The target is a hydroxypyruvate isomerase family protein from Oceanospirillales: MKLTANLSLMYTERPFLKRFEAARKDGFTAVEIQFPYDTPLADVQRALNDAGQRCVLINVPAGDLMQGGEGLAAVPGKQAEYAASLVECLAYARALKVSCVNVLPGRCNDENQKVFYLDTFKKNLVKTAETLAPFGITTTFEAINTRDMPGFLISSSQHMFDIIQELGKPDIIKAQFDVYHMALMGEDVCDVITRNADHIGHIQFADTPDRGEPGTGNLDFHAIFQAIETSGYKGWVGAEYKPTQLTSKTLGWKNELASAVAQCS

The starting binder is a nanobody of 118 residues: QWQLVESGGGLVQAGGSLRLSCTASGFTFIPARMGWYRQTAGNEREWVAFIMPGGLANYADSVKGRFTISRDNAKNTVYLQMNSLKPEDTAVYYCAADQFLFEKKFHWGQGTPVTVSS

A model of the two together, with the target as the first chain:
Amino acid sequence: MKLTANLSLMYTERPFLKRFEAARKDGFTAVEIQFPYDTPLADVQRALNDAGQRCVLINVPAGDLMQGGEGLAAVPGKQAEYAASLVECLAYARALKVSCVNVLPGRCNDENQKVFYLDTFKKNLVKTAETLAPFGITTTFEAINTRDMPGFLISSSQHMFDIIQELGKPDIIKAQFDVYHMALMGEDVCDVITRNADHIGHIQFADTPDRGEPGTGNLDFHAIFQAIETSGYKGWVGAEYKPTQLTSKTLGWKNELASAVAQCS
Amino acid sequence: QWQLVESGGGLVQAGGSLRLSCTASGFTFIPARMGWYRQTAGNEREWVAFIMPGGLANYADSVKGRFTISRDNAKNTVYLQMNSLKPEDTAVYYCAADQFLFEKKFHWGQGTPVTVSS
């Protein structure tokens, strides 16, 4: 199982550029970053190089999504702004040599408009995938729970897989499957991973309901790690949680992962 | 606009107590991890405590058993009860929050100074 640490949510007790070495000291040789764009690209590259790390994933810029807005990717009439965001994303994605770029669908606050938002999103998703594929970069998109993100356009794993099937580009468009989000929506995450591994490009995890490290909530991470290991999924698996204390003291789940993987052989 | 406002700092003698408060505004959704850090001159901020939305709390070893973090989600307020204060607890205390799934930085208050005299 190939692990990453999400440096946007983890090691946040440190300034961003100091999180790389902290994660390396804890044994993470790969990281993921949600939005590196407020940090000079050369500084991110140097931090990765100095820590001997890979950055495996970034998101396309999402506009006002973090401030409660609808974002960019699905909003009819914002295609030019989305395209500009994709240009910025591509510059970072290539320089950092990421494996994946994730597209956040965003919010739609009007149920009557969802069909048009989905149509816009699918067009932008295909454009993104066709832009990134020549550079060996997989495009993912993510369903997010509607408790944390009311009105989020895509909020189930089945909706993601339906879109992937409809678009007919399974080699370059895959799901980003976040265990925390889908478990919070009531899905059987072990079953979903087992059945759909071929369509998943990146997996993330945290415990429910507070998004803490494994062991702080309701999920059976021994079973989840076994499901990932036995599913045939070959991509990265990212720890993306809000640590309940200093991040380095929250890593006991690594022993659970090692035990779960050993029992699969 | 996110805003964290600390209060309750001041001068206290060793062995005394203080209660810090931090009120948050501009949060879109209530489930935020909240915490306290402290900073002495010339040093980086040091973690003191975190509290999760559901109430799970953890503390730095230097304050365990003396400090208690709590929260009132209805008031968007986090508290730090500081008992058995020592001169080594003298610092500026900062409230911190992280709520959004996609932000890479903490939101910080302006800090409230605490001085513990012998």

All structures and binding effects described here are computed, and none has been measured. Residues are numbered sequentially along each chain, not by an antibody scheme.

The site consists mostly of target loops. The binder's CDR2 and nearby framework lie against target Asp210 and the stretch from Thr244 to Leu246. CDR3 reaches among target Gln34, Met66, Met149 and Arg211, while CDR1 meets target Thr12, Pro150 and Pro243. Each round makes one or more replacements in the working design, the best so far, and is judged against it.

Round 1 pairs Phe29Asp in CDR1 with Leu56Thr in CDR2. Phe29 rests on target Pro150, and Leu56 on target Thr244. With both replacements in place, the binder is predicted to bind about as well as before, and the working design stands. Asp29 only grazes target Asp148, and Thr56 makes faint contact with target Thr216 and Thr244. Neither original contact seems essential, though the two effects could offset each other.

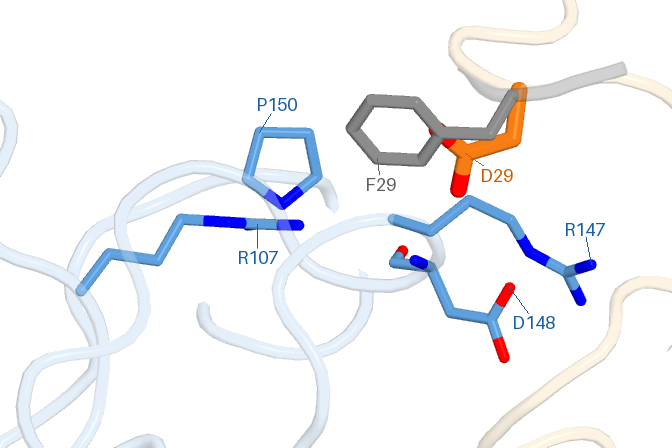
Phe29Asp near target Arg147, Asp148 and Pro150, with the old side chain in gray, the new one in orange and target residues in blue. Throughout, dashed lines are the polar contacts of just the one model drawn; the text follows the consensus of the predictions, so the two can differ.

Round 2 makes Pro53Arg in CDR2, where the proline lies against target Asp210. The prediction classes this mutant as affinity-neutral, and it is not kept. Arg53 forms a salt bridge with target Asp148 but also comes close to the positive charge of target Arg147, so attraction and repulsion may roughly cancel.

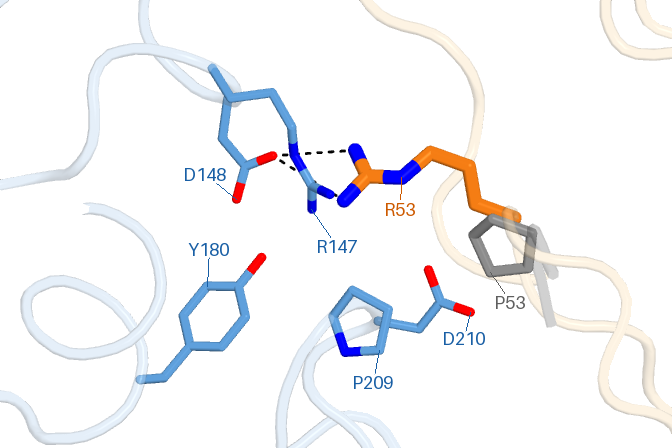
Pro53Arg with target Arg147, Asp148 and Asp210.

Round 3 combines Met52Asn and Gly54Ser in CDR2. Met52 lies against target Asp210 and Thr244, and the Gly54 backbone hydrogen-bonds to the same aspartate. Set against the working design, the variant is predicted to be a far weaker binder and is dropped. It has no reliable modelled position on the target, so new contacts cannot be read. A shorter, polar asparagine may fail to supply methionine's packing, but this round cannot separate the two replacements.

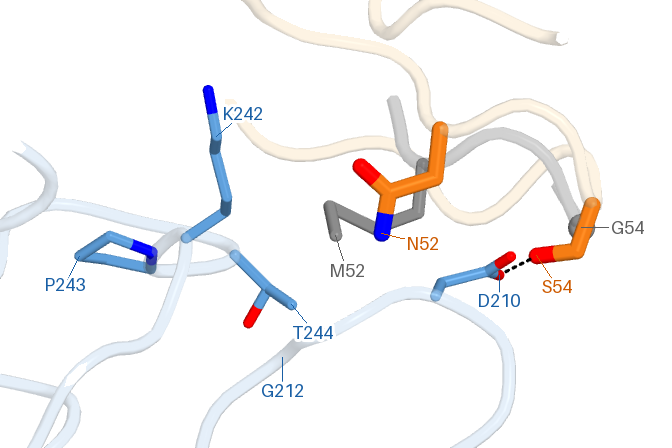
Met52Asn and Gly54Ser with target Asp210, Pro243 and Thr244.

Round 4 tries Asn58Ser in CDR2. Asn58 hydrogen-bonds to both the backbone and the side chain of target Thr244, and packs against that residue and Gln245. The computed effect on binding is unfavorable, so asparagine stays. Ser58 retains the bond to the target backbone but loses the side-chain bond and the packing, probably because it is too short to make them all.

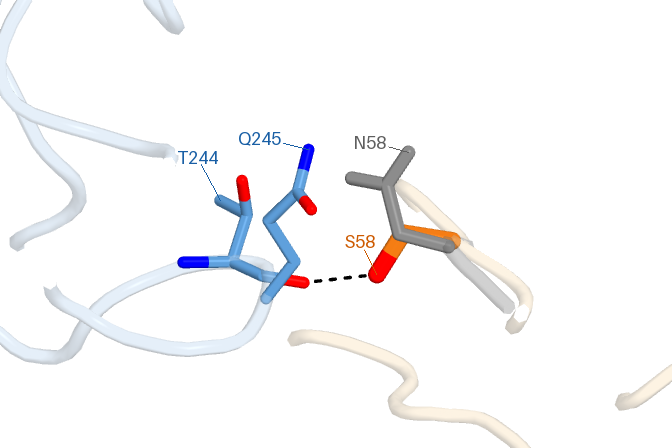
Asn58Ser beside target Thr244 and Gln245.

Round 5 makes Phe100Leu in CDR3, where the aromatic ring rests on target Met66. The variant is expected to bind better and becomes the working design. Leu100 occupies a different spot, against target Asp210, Arg211 and Lys242, with its backbone hydrogen-bonded to Arg211. The smaller, branched side chain may fit along the carbon portions of these charged residues where a ring cannot. Binder Asp98 also gains a salt bridge to target Lys242, but that bridge appears in rounds 1, 2 and 4 as well and is unlikely to explain the gain alone.

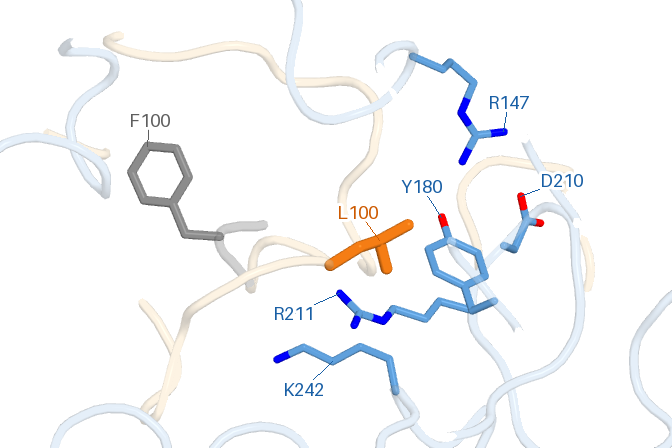
Phe100Leu with target Asp210, Arg211 and Lys242, the old binder laid onto the new pose.

Round 6 tries Leu56His in CDR2. In the working design, Leu56 touches target Thr216 and Thr244. With histidine in place, the binder is predicted to bind far worse, and leucine is retained. His56 finds no lasting contact, and the backbone of binder Lys104 loses its hydrogen bond to target Arg19. Since threonine is tolerated here in round 1 with little contact, the trouble may lie in accommodating a rigid, polar ring more than in losing leucine's packing.

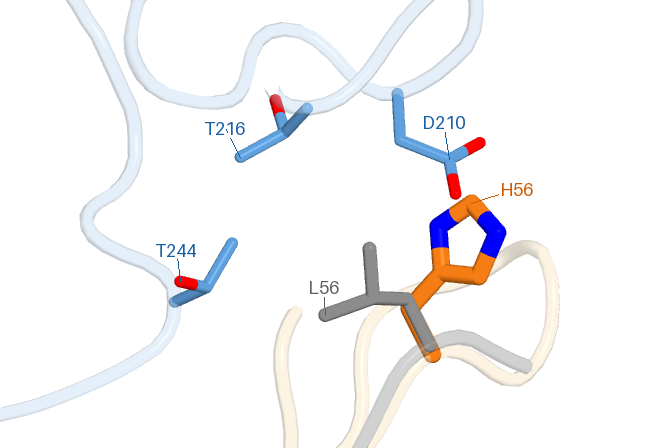
Leu56His with target Asp210, Thr216 and Thr244.

Round 7 combines Pro53Arg with Lys104Ile in CDR3. Pro53 sits against target Asp210. Lys104 touches target Ser8 and Phe16, hydrogen-bonds with Arg19 and Phe35, and forms a salt bridge with Asp38. The pair is classed as affinity-reducing in the prediction and is set aside. Arg53 again meets the opposing charges of target Arg147 and Asp148, while Ile104 merely brushes target Met66. Because Pro53Arg alone is neutral in round 2, the loss of lysine's polar contacts is the likelier cause, although the working design has changed since then.

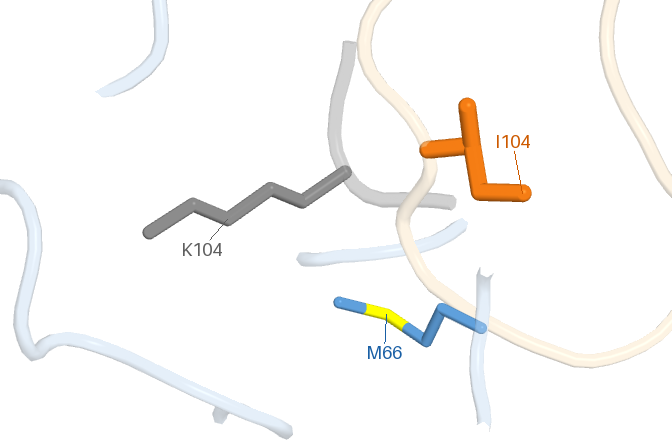
Lys104Ile with target Met66, the old binder laid onto the new pose.

Round 8 makes Asp98Glu in CDR3. Asp98 lies against target Lys242 and forms a salt bridge with it. Compared with the working design, the variant is a far weaker binder in the model and is not kept. Glu98 preserves the bridge, but binder Arg33 loses its hydrogen bond to target Thr12, and binder Trp47 comes away from target Gln245 and Leu246. The extra methylene may shift the whole binder, at a cost that new contacts elsewhere in CDR3 do not repay.

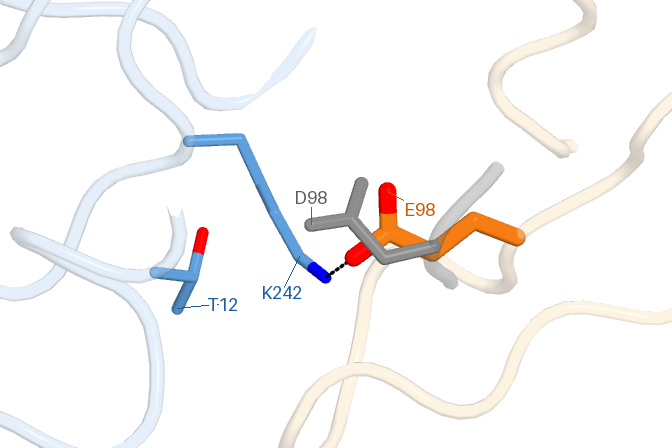
Asp98Glu with target Thr12 and Lys242.

Round 9 tries Arg33Lys in CDR1. Arg33 hydrogen-bonds to target Thr12 and the Pro243 backbone, and lies against Pro243 and the like-charged Lys242. The predicted effect on binding is strongly unfavorable, so arginine stays. The variant yields no trustworthy arrangement of the complex. Positive charge alone appears insufficient, perhaps because lysine cannot span the partners reached by arginine's broad, flat guanidinium group.

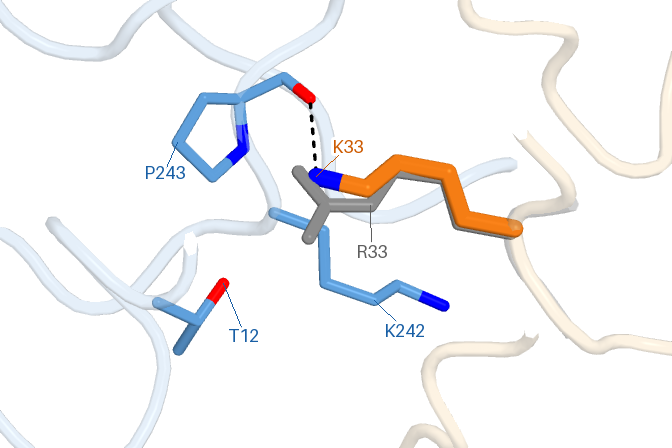
Arg33Lys with target Thr12, Lys242 and Pro243.

Round 10 makes Phe50Thr in CDR2, where the ring covers target Thr244 and Gln245. The variant is expected to bind worse and is dropped. Thr50 still touches target Thr244 but no longer reaches Gln245, and binder Leu100 loses its packing against target Arg211. The small side chain probably covers too little of this loop.

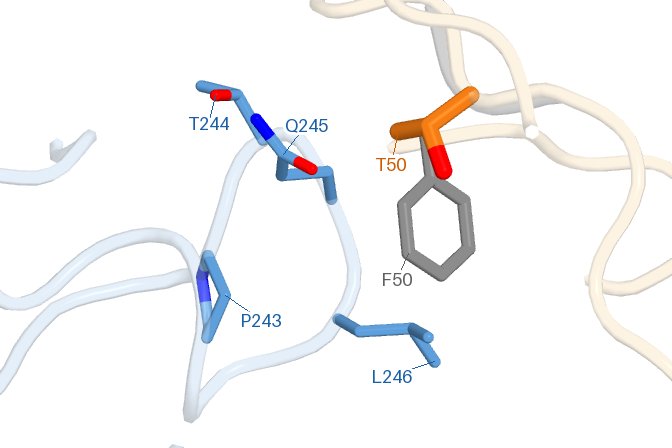
Phe50Thr beside the target stretch from Pro243 to Leu246.

Round 11 tries Asn58Ala, at the CDR2 residue that hydrogen-bonds to target Thr244 and touches Gln245. With alanine in place, predicted binding is far worse, and the working design is unchanged. The variant cannot be placed on the target with confidence. Together with round 4, this suggests that the hydrogen bonds matter: serine keeps part of the bonding and suffers less than alanine, whose side chain can keep none.

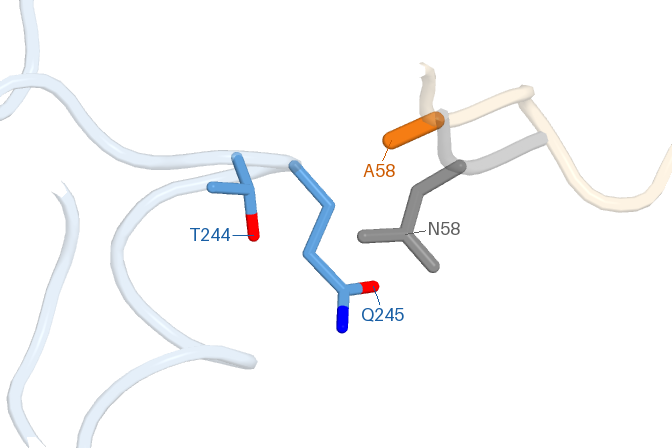
Asn58Ala beside target Thr244 and Gln245.

Round 12 makes Met52Arg, replacing the CDR2 side chain that rests on target Asp210 and Thr244. The prediction classes it as strongly affinity-reducing, and methionine stays. No dependable complex emerges to show why. Although an aspartate is close by, arginine may be too bulky, or too costly to strip of water, for a space that methionine fills without a charge.

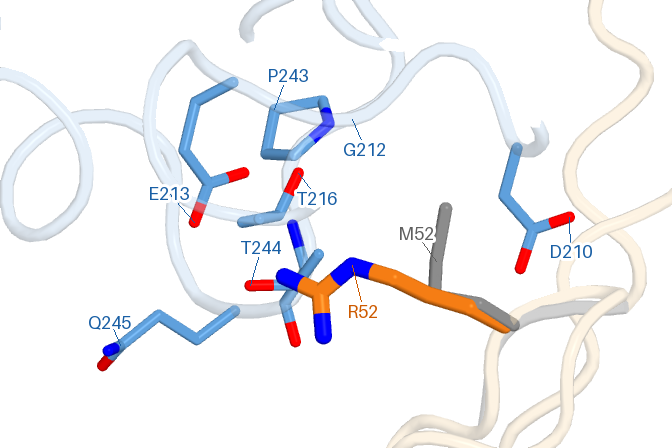
Met52Arg with target Asp210, Glu213 and Thr244, the variant laid onto the earlier design's pose.

Round 13 tries Leu100Tyr in CDR3. Leu100 sits against target Asp210, Arg211 and Lys242. Set against the working design, the variant is predicted to be a weaker binder, so leucine is kept. Tyr100 lies on target Met66, as phenylalanine does in the starting design, and binder Asp98 and Gln99 lose their bonds to target Lys242. That both aromatic residues end up there supports the idea that a ring fits poorly in leucine's spot.

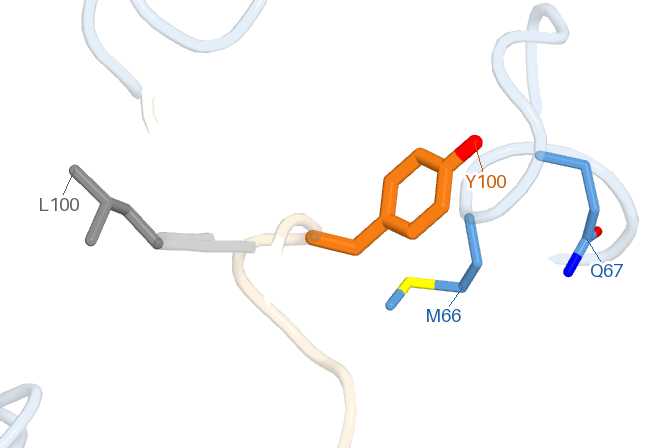
Leu100Tyr with target Met66 and Gln67, the old binder laid onto the new pose.

Round 14 makes Gly54Ser alone. Gly54 contacts target Asp210 through a backbone hydrogen bond. The computed effect on binding is favorable, and Ser54 joins Leu100 in the working design. Serine keeps the backbone bond and adds another from its hydroxyl to the same aspartate. A small donor beside a carboxylate is a plausible source of the gain. This also points to Met52Asn as the likelier problem in round 3, though that round has a different residue at binder position 100.

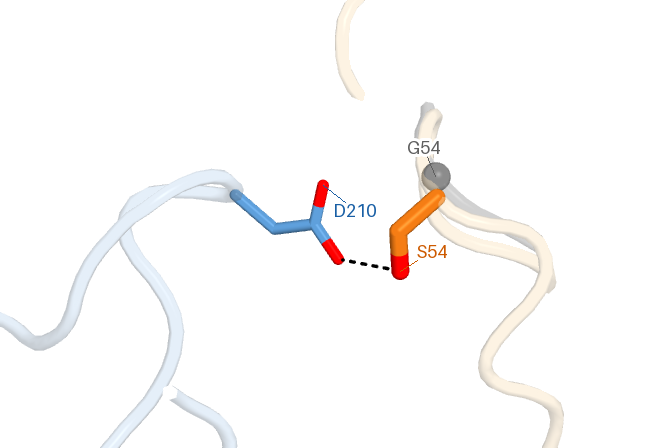
Gly54Ser beside target Asp210.

Round 15 pairs Leu56Ser with Asp98Tyr. Leu56 touches target Thr216 and Thr244, and Asp98 forms the salt bridge to target Lys242. The variant is expected to bind far worse and is discarded. Its placement is too uncertain to show contacts. Serine offers less packing surface and tyrosine cannot form the salt bridge, so either replacement or both could be responsible.

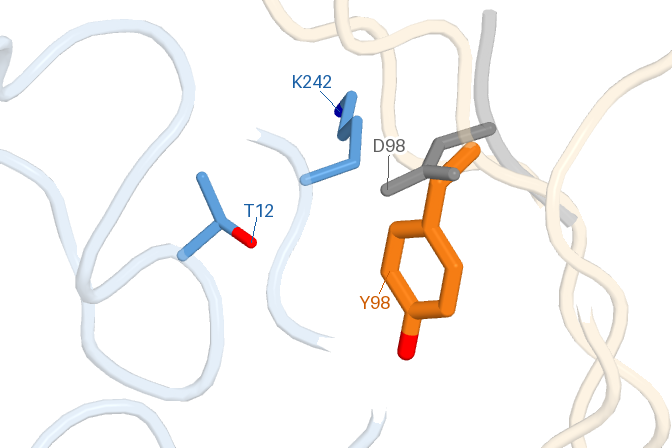
Asp98Tyr with target Thr12 and Lys242, the variant laid onto the earlier design's pose.

Round 16 makes Asp98Trp, changing only the CDR3 residue that pairs its charge with target Lys242. With tryptophan in place, the binder is predicted to bind far worse, and aspartate remains. Again there is no reliable structure to inspect. Tryptophan removes the charge and adds considerable bulk. Since even glutamate fares badly, the position probably needs a short side chain, with negative charge a likely further benefit.

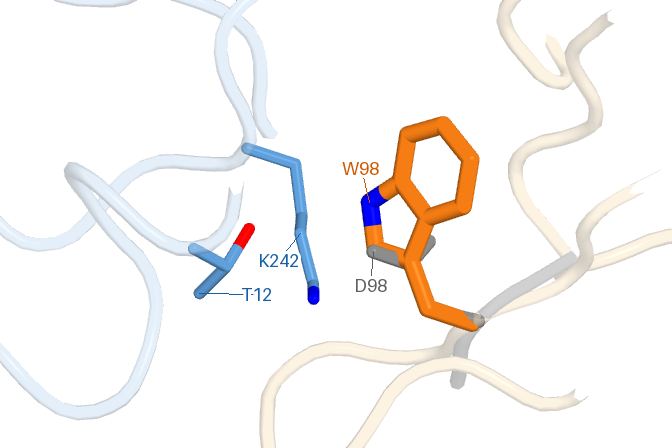
Asp98Trp with target Thr12 and Lys242, the variant laid onto the earlier design's pose.

Round 17 combines Pro31Leu in CDR1 with Lys104Ser in CDR3. Pro31 has no consistent contact with the target, while Lys104 hydrogen-bonds with target Arg19 and Phe35 and forms a salt bridge with Asp38. The prediction classes the pair as affinity-enhancing, and both replacements are carried forward. Leu31 rests against target Arg147. Ser104 takes different partners from lysine, hydrogen-bonding to target Lys242 and the backbones of Ser8 and Leu9, and nestling against Leu9 and Thr12. Elsewhere, binder Asp61 gains a salt bridge to target Lys249, while the losses include the bond from binder Arg33 to target Thr12. A small polar residue may settle against this loop in a way the isoleucine of round 7 cannot, but Leu31 adds packing too, and neither replacement can take the credit alone.

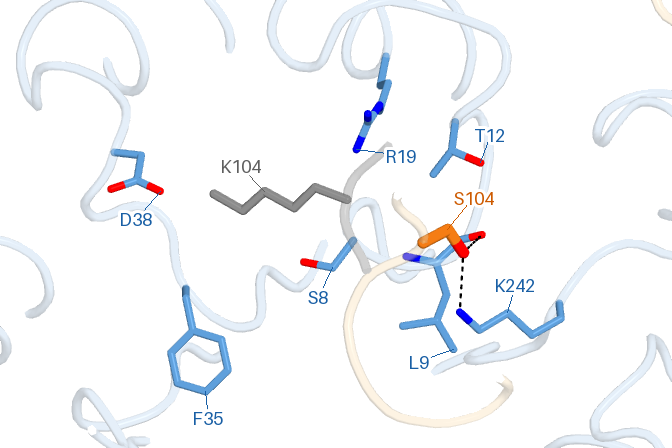
Lys104Ser with target Ser8, Leu9, Thr12, Arg19, Asp38 and Lys242.

The best design overall carries Pro31Leu, Gly54Ser, Phe100Leu and Lys104Ser: QWQLVESGGGLVQAGGSLRLSCTASGFTFILARMGWYRQTAGNEREWVAFIMPSGLANYADSVKGRFTISRDNAKNTVYLQMNSLKPEDTAVYYCAADQLLFESKFHWGQGTPVTVSS

It is predicted to bind far better than the starting design, and its interface is modelled with confidence.

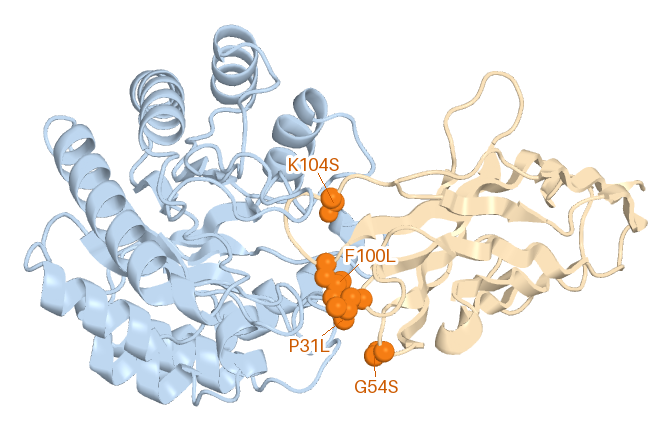
The whole final complex, with the target in pale blue, the binder in pale orange and the side chains that differ from the start as orange spheres.

The predictions favor a binder that fits closely against target Asp210, Arg211 and the loop from Lys242 to Leu246. On the binder, that fit appears to rest on arginine at 33 and asparagine at 58 for hydrogen bonds, a broad ring at 50, flexible nonpolar methionine at 52, and a short acid at 98 facing target Lys242. They also favor leucine over an aromatic residue at binder position 100, and a small hydroxyl at 54 to bond with target Asp210. Binder Leu31 and Ser104 are supported as a pair. Positions 29 and 53 look more permissive, and 56 accepts leucine or, alongside Asp29, threonine.

The same predictions argue against histidine at binder position 56, arginine at 52, added bulk at 98, smaller side chains at 50 and 58, and probably asparagine at 52 and isoleucine at 104. Keeping a charge is no safeguard, since Arg33Lys and Asp98Glu both bring large predicted losses. Around target Lys242, the length and shape of a side chain seem to matter along with its charge.